Interviewer: The target is the Sushi domain-containing protein of Heligmosomoides polygyrus.

Target sequence: MFSLPILLGSLTITSAYLAGCGPYILRNSTPFDTLKYSRQPEDGEYQHGTYVNLLCSSGPVVEGKDETACNNGEWLEPLGRCPHMCRVAVLWLKWHFRPDKVTPGQTKNELQAHLAQRVGKCYNSYSGKTDSITFTCRDGFWDPSVVCPQ

Starting minibinder sequence: MEKEIEELAEEAVEVLKKSSLSKEEKEDIFDLIKEVSEDDENPADKYRDLYQIFPILFEASGFKASSKSQQRVVYKEQEKEIPPIIEFFEKELK

Structure prediction before any mutation:
Amino acid sequence: MFSLPILLGSLTITSAYLAGCGPYILRNSTPFDTLKYSRQPEDGEYQHGTYVNLLCSSGPVVEGKDETACNNGEWLEPLGRCPHMCRVAVLWLKWHFRPDKVTPGQTKNELQAHLAQRVGKCYNSYSGKTDSITFTCRDGFWDPSVVCPQ
Amino acid sequence: MEKEIEELAEEAVEVLKKSSLSKEEKEDIFDLIKEVSEDDENPADKYRDLYQIFPILFEASGFKASSKSQQRVVYKEQEKEIPPIIEFFEKELK
């Protein structure tokens, strides 16, 4: 009497399946994020052992981890983030406000990836010399923030 | 700590009024600001660029930028325009 209905329902319990994970949710998302899973989802879940990679349309550098795995219902490690790019025209403005010559023909909409470097040449009309400053793109901001120093 | 982009635009207008920048230099600045403002691919990038541009104008005009908060700003969904600085340039350049 009691054994038959319980036995049929209990068959799912003997499947000691390692639990799948829901879709990975990025904590610090940016517009450049793409998640790539090693497997297709089944019923909206990814099997235990599925890997997910963070790919960035903004450049090759992921800030933090670029891969994690589903382990029995939980993603093992948090993924990082895709950094923002820097607009080259911001550097053109930095150069324009000093007594330096500005090189014509710079592309206003050109973007540079995170950690990309641009060397600025600052002509000092007082000394007649050209100085160099290296600017590094850091998550959408040029570092250092100063204009061409003397 | 953090300023609205409109407050920065108002400050930039006052800096530009006091500056010795040439008409050509003002036109170059306006063209850049307008081009950035019309970038509709990513509003967050738009305001990232503007928050870098305005402190540069202050520094270049001899106004001392002393706050780190002007360099790393919190993004907000913004209107399409920056009325004070656009209005300034439309009057100055026309």

None of these binders has been made or tested; all structures and outcomes are predictions.

The binder's loop residue Asn42 only grazes the target's Pro31, Phe32 and His84. How does Asn42Glu stack up against the starting design on predicted binding?

Designer: Far behind it. The candidate has no reliable pose, and those faint contacts don't explain so large a loss.

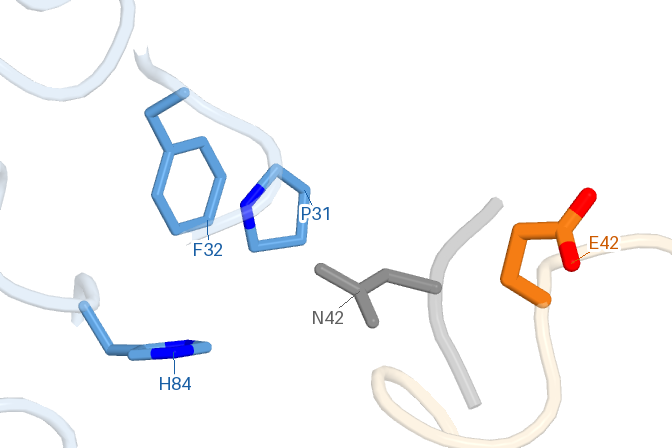
Asn42Glu is overlaid on the earlier pose, with the old side chain gray, the new one orange, and target Pro31, Phe32 and His84 blue. The close-ups each come from a single predicted structure, whose polar contacts are dashed; only those that persist from model to model count as bonds in the text.

Interviewer: Gln52, in binder helix 3, rests against target Val90 and Phe141 and hydrogen-bonds to the backbone of Gly140 and Trp142. Is Gln52Phe predicted to bind more strongly or more weakly?

Designer: Much more weakly, with no dependable pose. Phenylalanine cannot make those hydrogen bonds, and its ring may be too bulky here.

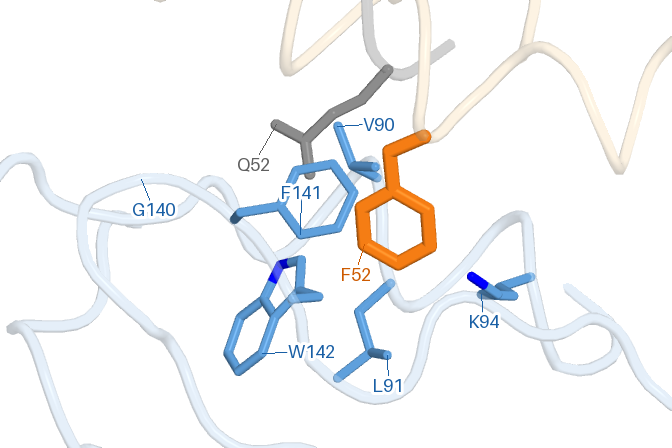
Gln52Phe is shown with target Val90, Gly140, Phe141 and Trp142.

Interviewer: Val36, in binder helix 2, leans on target Arg87. What happens to predicted affinity with Val36Tyr?

Designer: It falls, and the binder's placement becomes uncertain. A space that suits valine may not hold a large ring.

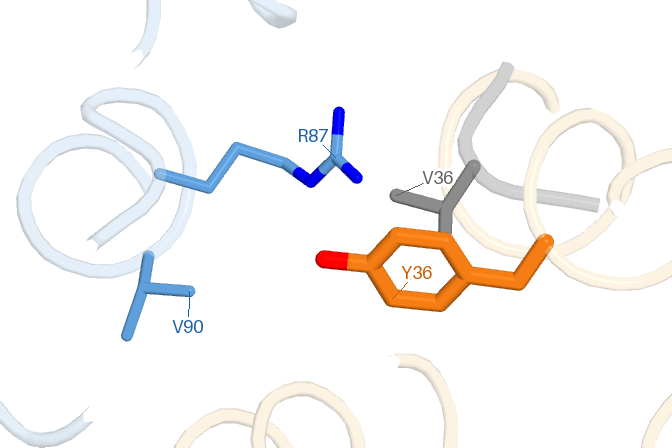
Val36Tyr is shown with target Arg87 and Val90.

Interviewer: Leu57, in binder helix 3, contacts target Phe97. How does Leu57Ala compare with the running best?

Designer: Behind it on predicted binding, with no clear pose. Alanine probably leaves too little nonpolar surface to meet that ring.

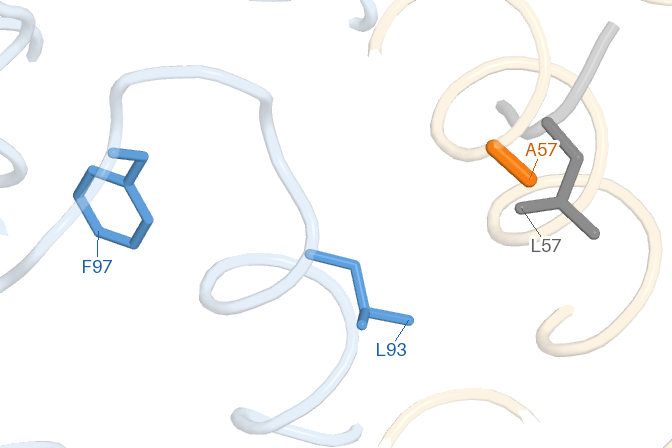
Leu57Ala is shown with target Leu93 and Phe97.

Interviewer: Ile53, in the same helix, sits against target Leu93. Is Ile53Val a stronger or weaker binder?

Designer: Weaker, by prediction, and its pose is unresolved. Valine is just one carbon smaller, which suggests a close fit matters here.

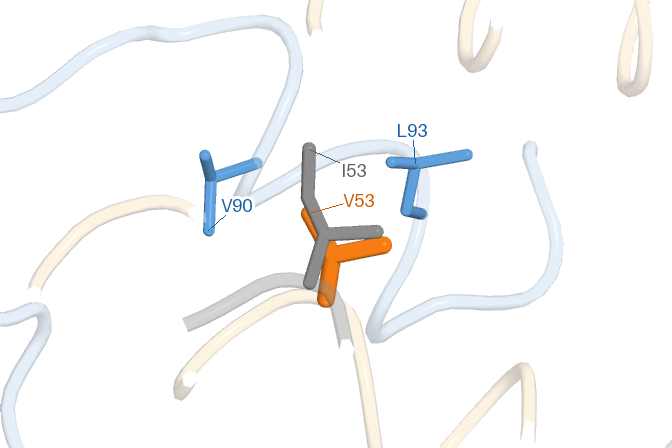
Ile53Val is shown with target Val90 and Leu93.

Interviewer: Ile29, in binder helix 2, touches target Phe97. What does Ile29Ala do to affinity?

Designer: Computed affinity falls. Alanine only brushes target Leu93 and Phe97. Binder Asp49 gains contact with target Val90, but that apparently cannot offset the lost hydrophobic packing.

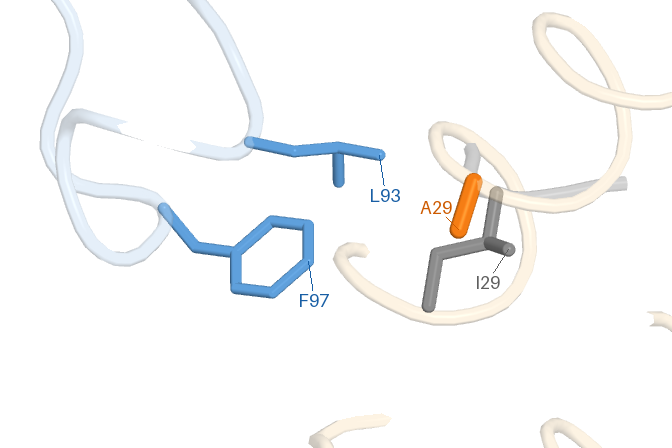
Ile29Ala is shown with target Leu93 and Phe97.

Interviewer: Back at binder Asn42, with its light contacts to target Pro31, Phe32 and His84, how does Asn42Ile stack up?

Designer: Far behind the running best in predicted binding, without a trustworthy pose. A branched, nonpolar side chain may suit this loop poorly.

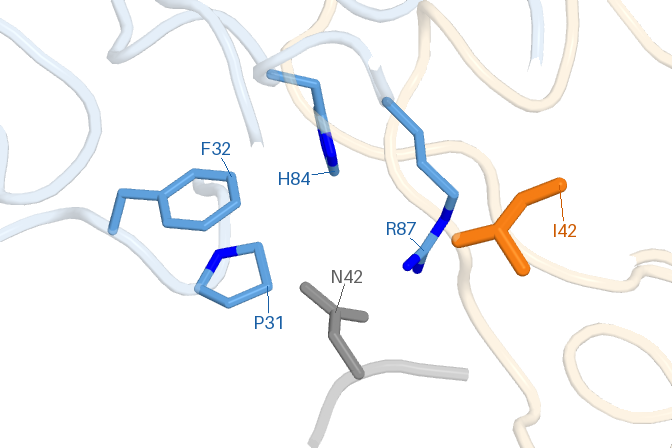
Asn42Ile is overlaid on the earlier pose beside target Pro31, Phe32, His84 and Arg87.

Interviewer: Asn42Gly removes that same side chain altogether. Stronger or weaker?

Designer: Much weaker in the prediction, again with no settled pose. Charged, nonpolar and tiny replacements all lose, so asparagine may help shape the loop in this design.

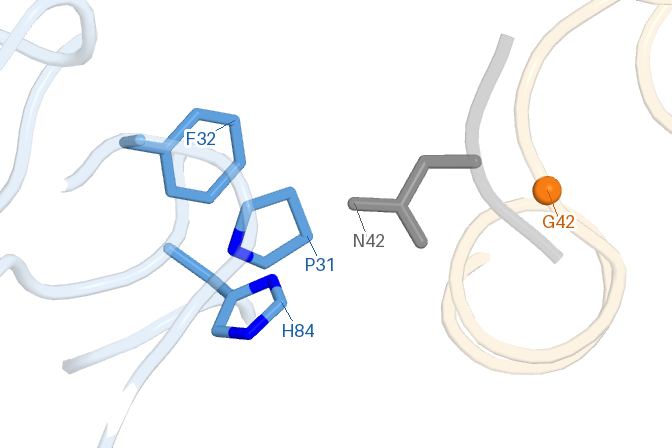
Asn42Gly is overlaid on the earlier pose beside target Pro31, Phe32 and His84.

Interviewer: Asp39, in that binder loop, forms a salt bridge with target Arg87. What happens to affinity with Asp39Ser?

Designer: Predicted affinity rises, making this the running best. Serine has no lasting target contact, but binder Glu41 now pairs with Arg87. Since binder Asp49 also pairs with it, removing one acid may ease crowding among negative charges.

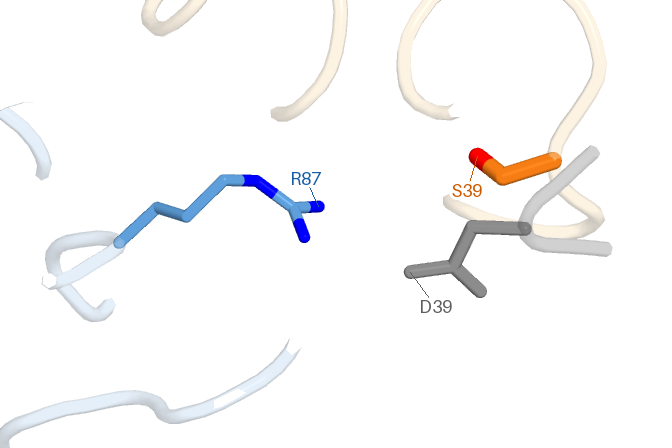
Asp39Ser is shown with target Arg87.

Interviewer: Asp45, in binder helix 3, hydrogen-bonds to target His84. How does adding Asp45Gln compare with the running best?

Designer: Ahead on predicted binding, so it is kept. Glutamine lies against His84 and hydrogen-bonds to the target's Met85 backbone, probably thanks to its longer reach. Binder Asn42 also settles against target Pro31, while binder Arg48 loses its hydrogen bond to His84.

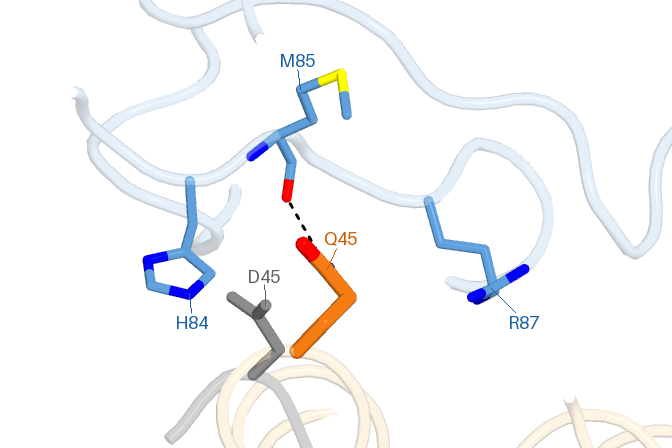
Asp45Gln is shown with target His84, Met85 and Arg87.

Interviewer: Leu32, in binder helix 2, nestles against target Ala89 and Leu93. Is Leu32Asn stronger or weaker?

Designer: Much weaker, as modelled. Asparagine keeps Leu93 but loses Ala89, and binder Ile56 loses target Val147. A shorter, polar side chain likely covers this hydrophobic patch poorly.

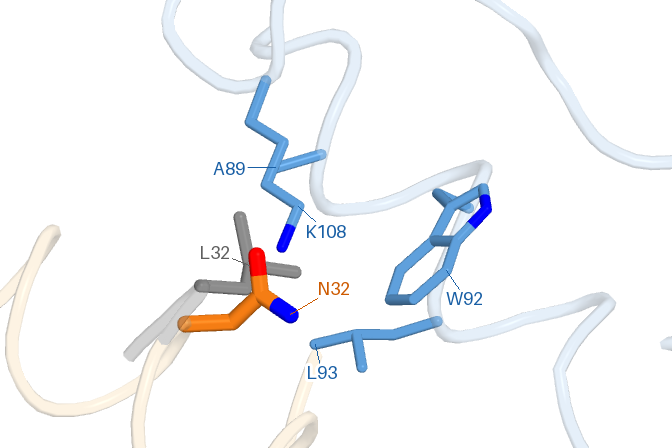
Leu32Asn is shown with target Ala89, Trp92, Leu93 and Lys108.

Interviewer: In the current running best, the binder's loop residue Glu41 only skims target Arg87 and Leu111. What does Glu41Asp do to affinity?

Designer: Predicted affinity holds steady, and Glu41 stays. Aspartate forms a salt bridge with Arg87, and binder Asp28 meets target Trp92, but binder Ile56 loses target Val147. These changes may cancel out.

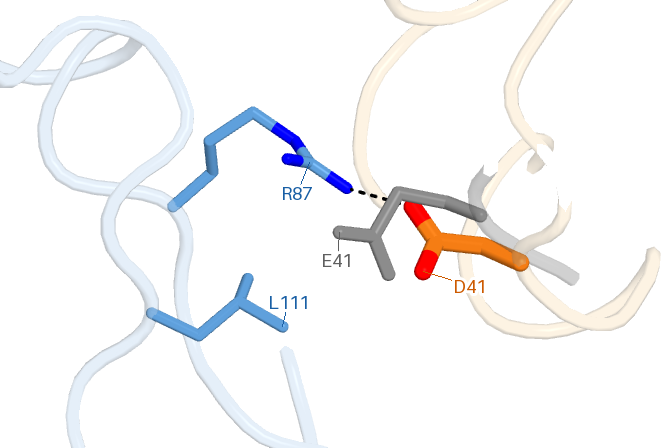
Glu41Asp is shown with target Arg87 and Leu111.

Interviewer: Glu25, in binder helix 2, has no consistent target contact. How does Glu25Tyr stack up?

Designer: Ahead in predicted binding, so it joins the running best. Tyrosine hydrogen-bonds to the target's Leu93 backbone, and binder Leu32 gains contact with target Lys108. The long, rigid side chain plausibly anchors this part of the helix.

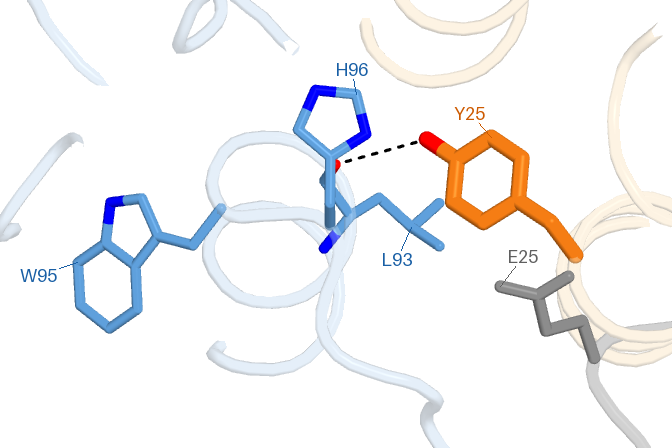
Glu25Tyr is shown with target Leu93, Trp95 and His96.

Interviewer: Ser37, in the same helix, also lacks a consistent target contact. Is Ser37Leu stronger or weaker?

Designer: It is predicted to be much weaker. Leucine gains no stable contact, and binder Leu32 loses target Lys108. The contacts don't account for a drop this large.

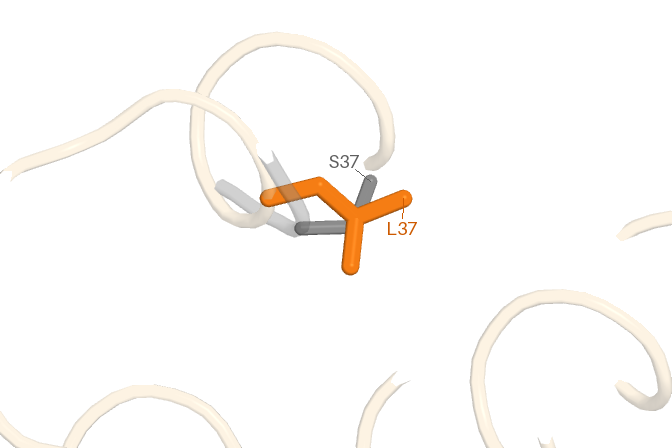
Ser37Leu is shown with no target residue near enough to draw.

Interviewer: Binder Asn42 now rests against target Pro31. What happens when Asn42Glu is introduced into this running best?

Designer: Computed affinity holds about steady, and Asn42 stays. Glutamate keeps the Pro31 contact, while binder Gln45 loses its packing against target His84. The same replacement is very costly in the starting design, so the retained changes may make the loop more tolerant.

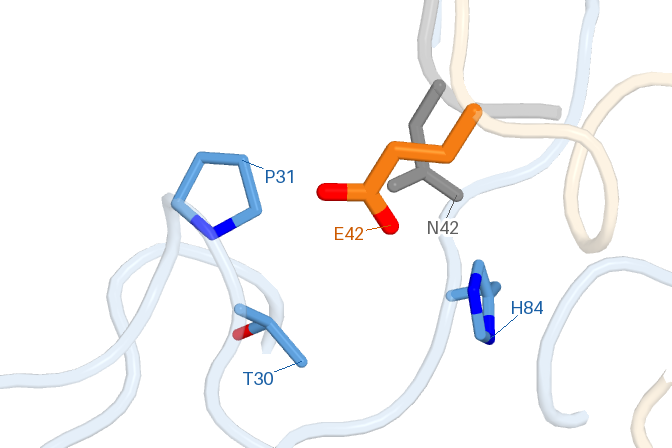
Asn42Glu is shown with target Thr30, Pro31 and His84.

Interviewer: Arg48, in binder helix 3, contacts target His84, Gly140 and Phe141, and holds Asp139 through a salt bridge and a backbone hydrogen bond. It also lies near the target's positive Arg81. How does Arg48Gln compare?

Designer: Far behind on predicted binding. Glutamine keeps His84, Gly140 and Phe141 but loses Asp139. The pose shifts: binder Leu32 and Glu35 lose packing against target Lys108, and binder Gln45 trades target His84 for Leu111. Holding Asp139 seems to outweigh any repulsion from Arg81.

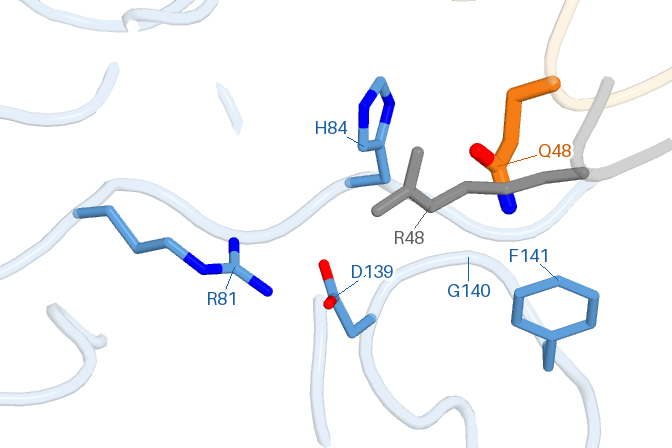
Arg48Gln is shown with target Arg81, His84, Asp139, Gly140 and Phe141.

Interviewer: Asp28, in binder helix 2, lies against target Arg98 and forms a salt bridge with it. What does Asp28Pro do to affinity?

Designer: Predicted affinity falls sharply. Proline has no lasting target contact, and the binder moves. Its Tyr25 loses the hydrogen bond to target Leu93, and its Ile53 and Ile56 lose target Leu93 and Lys94, respectively, though new packing appears at target Pro99 and Asn109. Besides removing the charge, proline probably distorts the helix.

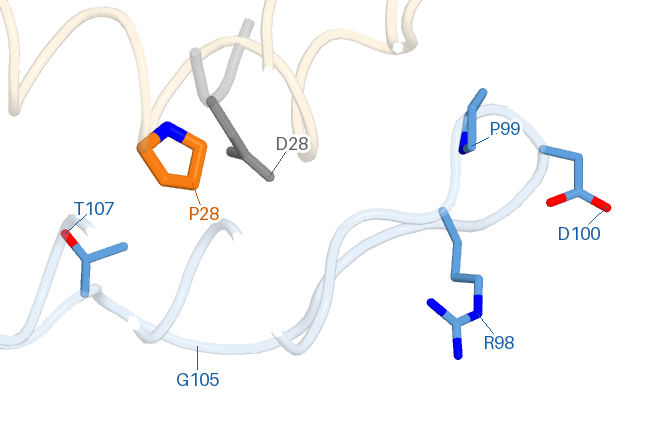
Asp28Pro is shown with target Arg98, Pro99 and Asp100.

Interviewer: Which design is best overall?

Designer: The one carrying Asp39Ser, Asp45Gln and Glu25Tyr. It is predicted to bind far better than the start, with a confidently modelled interface.

Final sequence: MEKEIEELAEEAVEVLKKSSLSKEYKEDIFDLIKEVSESDENPAQKYRDLYQIFPILFEASGFKASSKSQQRVVYKEQEKEIPPIIEFFEKELK

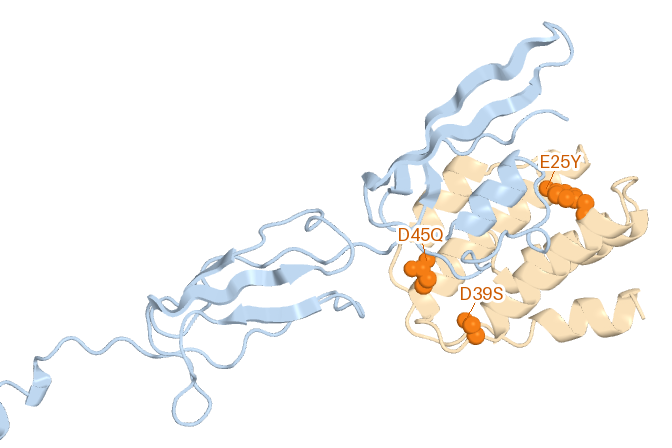
The final complex shows the target in pale blue and the binder in pale orange, with Glu25Tyr, Asp39Ser and Asp45Gln as orange spheres.

Interviewer: What does this target want from a binder?

Designer: The predictions favor full-sized hydrophobic side chains facing the target's Ala89, Leu93 and Phe97 region, as with binder Ile29, Leu32, Ile53 and Leu57. They also favor side chains that hydrogen-bond to the target's backbone: binder Tyr25 to Leu93, Gln45 to Met85, and Gln52 to Gly140 and Trp142.

The favored charge pairs are binder Arg48 with target Asp139, binder Asp28 with target Arg98, and binder Asp49 plus either acid at position 41 with target Arg87. Nearby, serine does better than another aspartate at binder position 39.

They disfavor trimming the hydrophobic residues, bulky replacements at binder positions 36, 37 and 52, and proline at 28. Asparagine is the safest choice at binder position 42, where tolerance for glutamate depends on the rest of the design.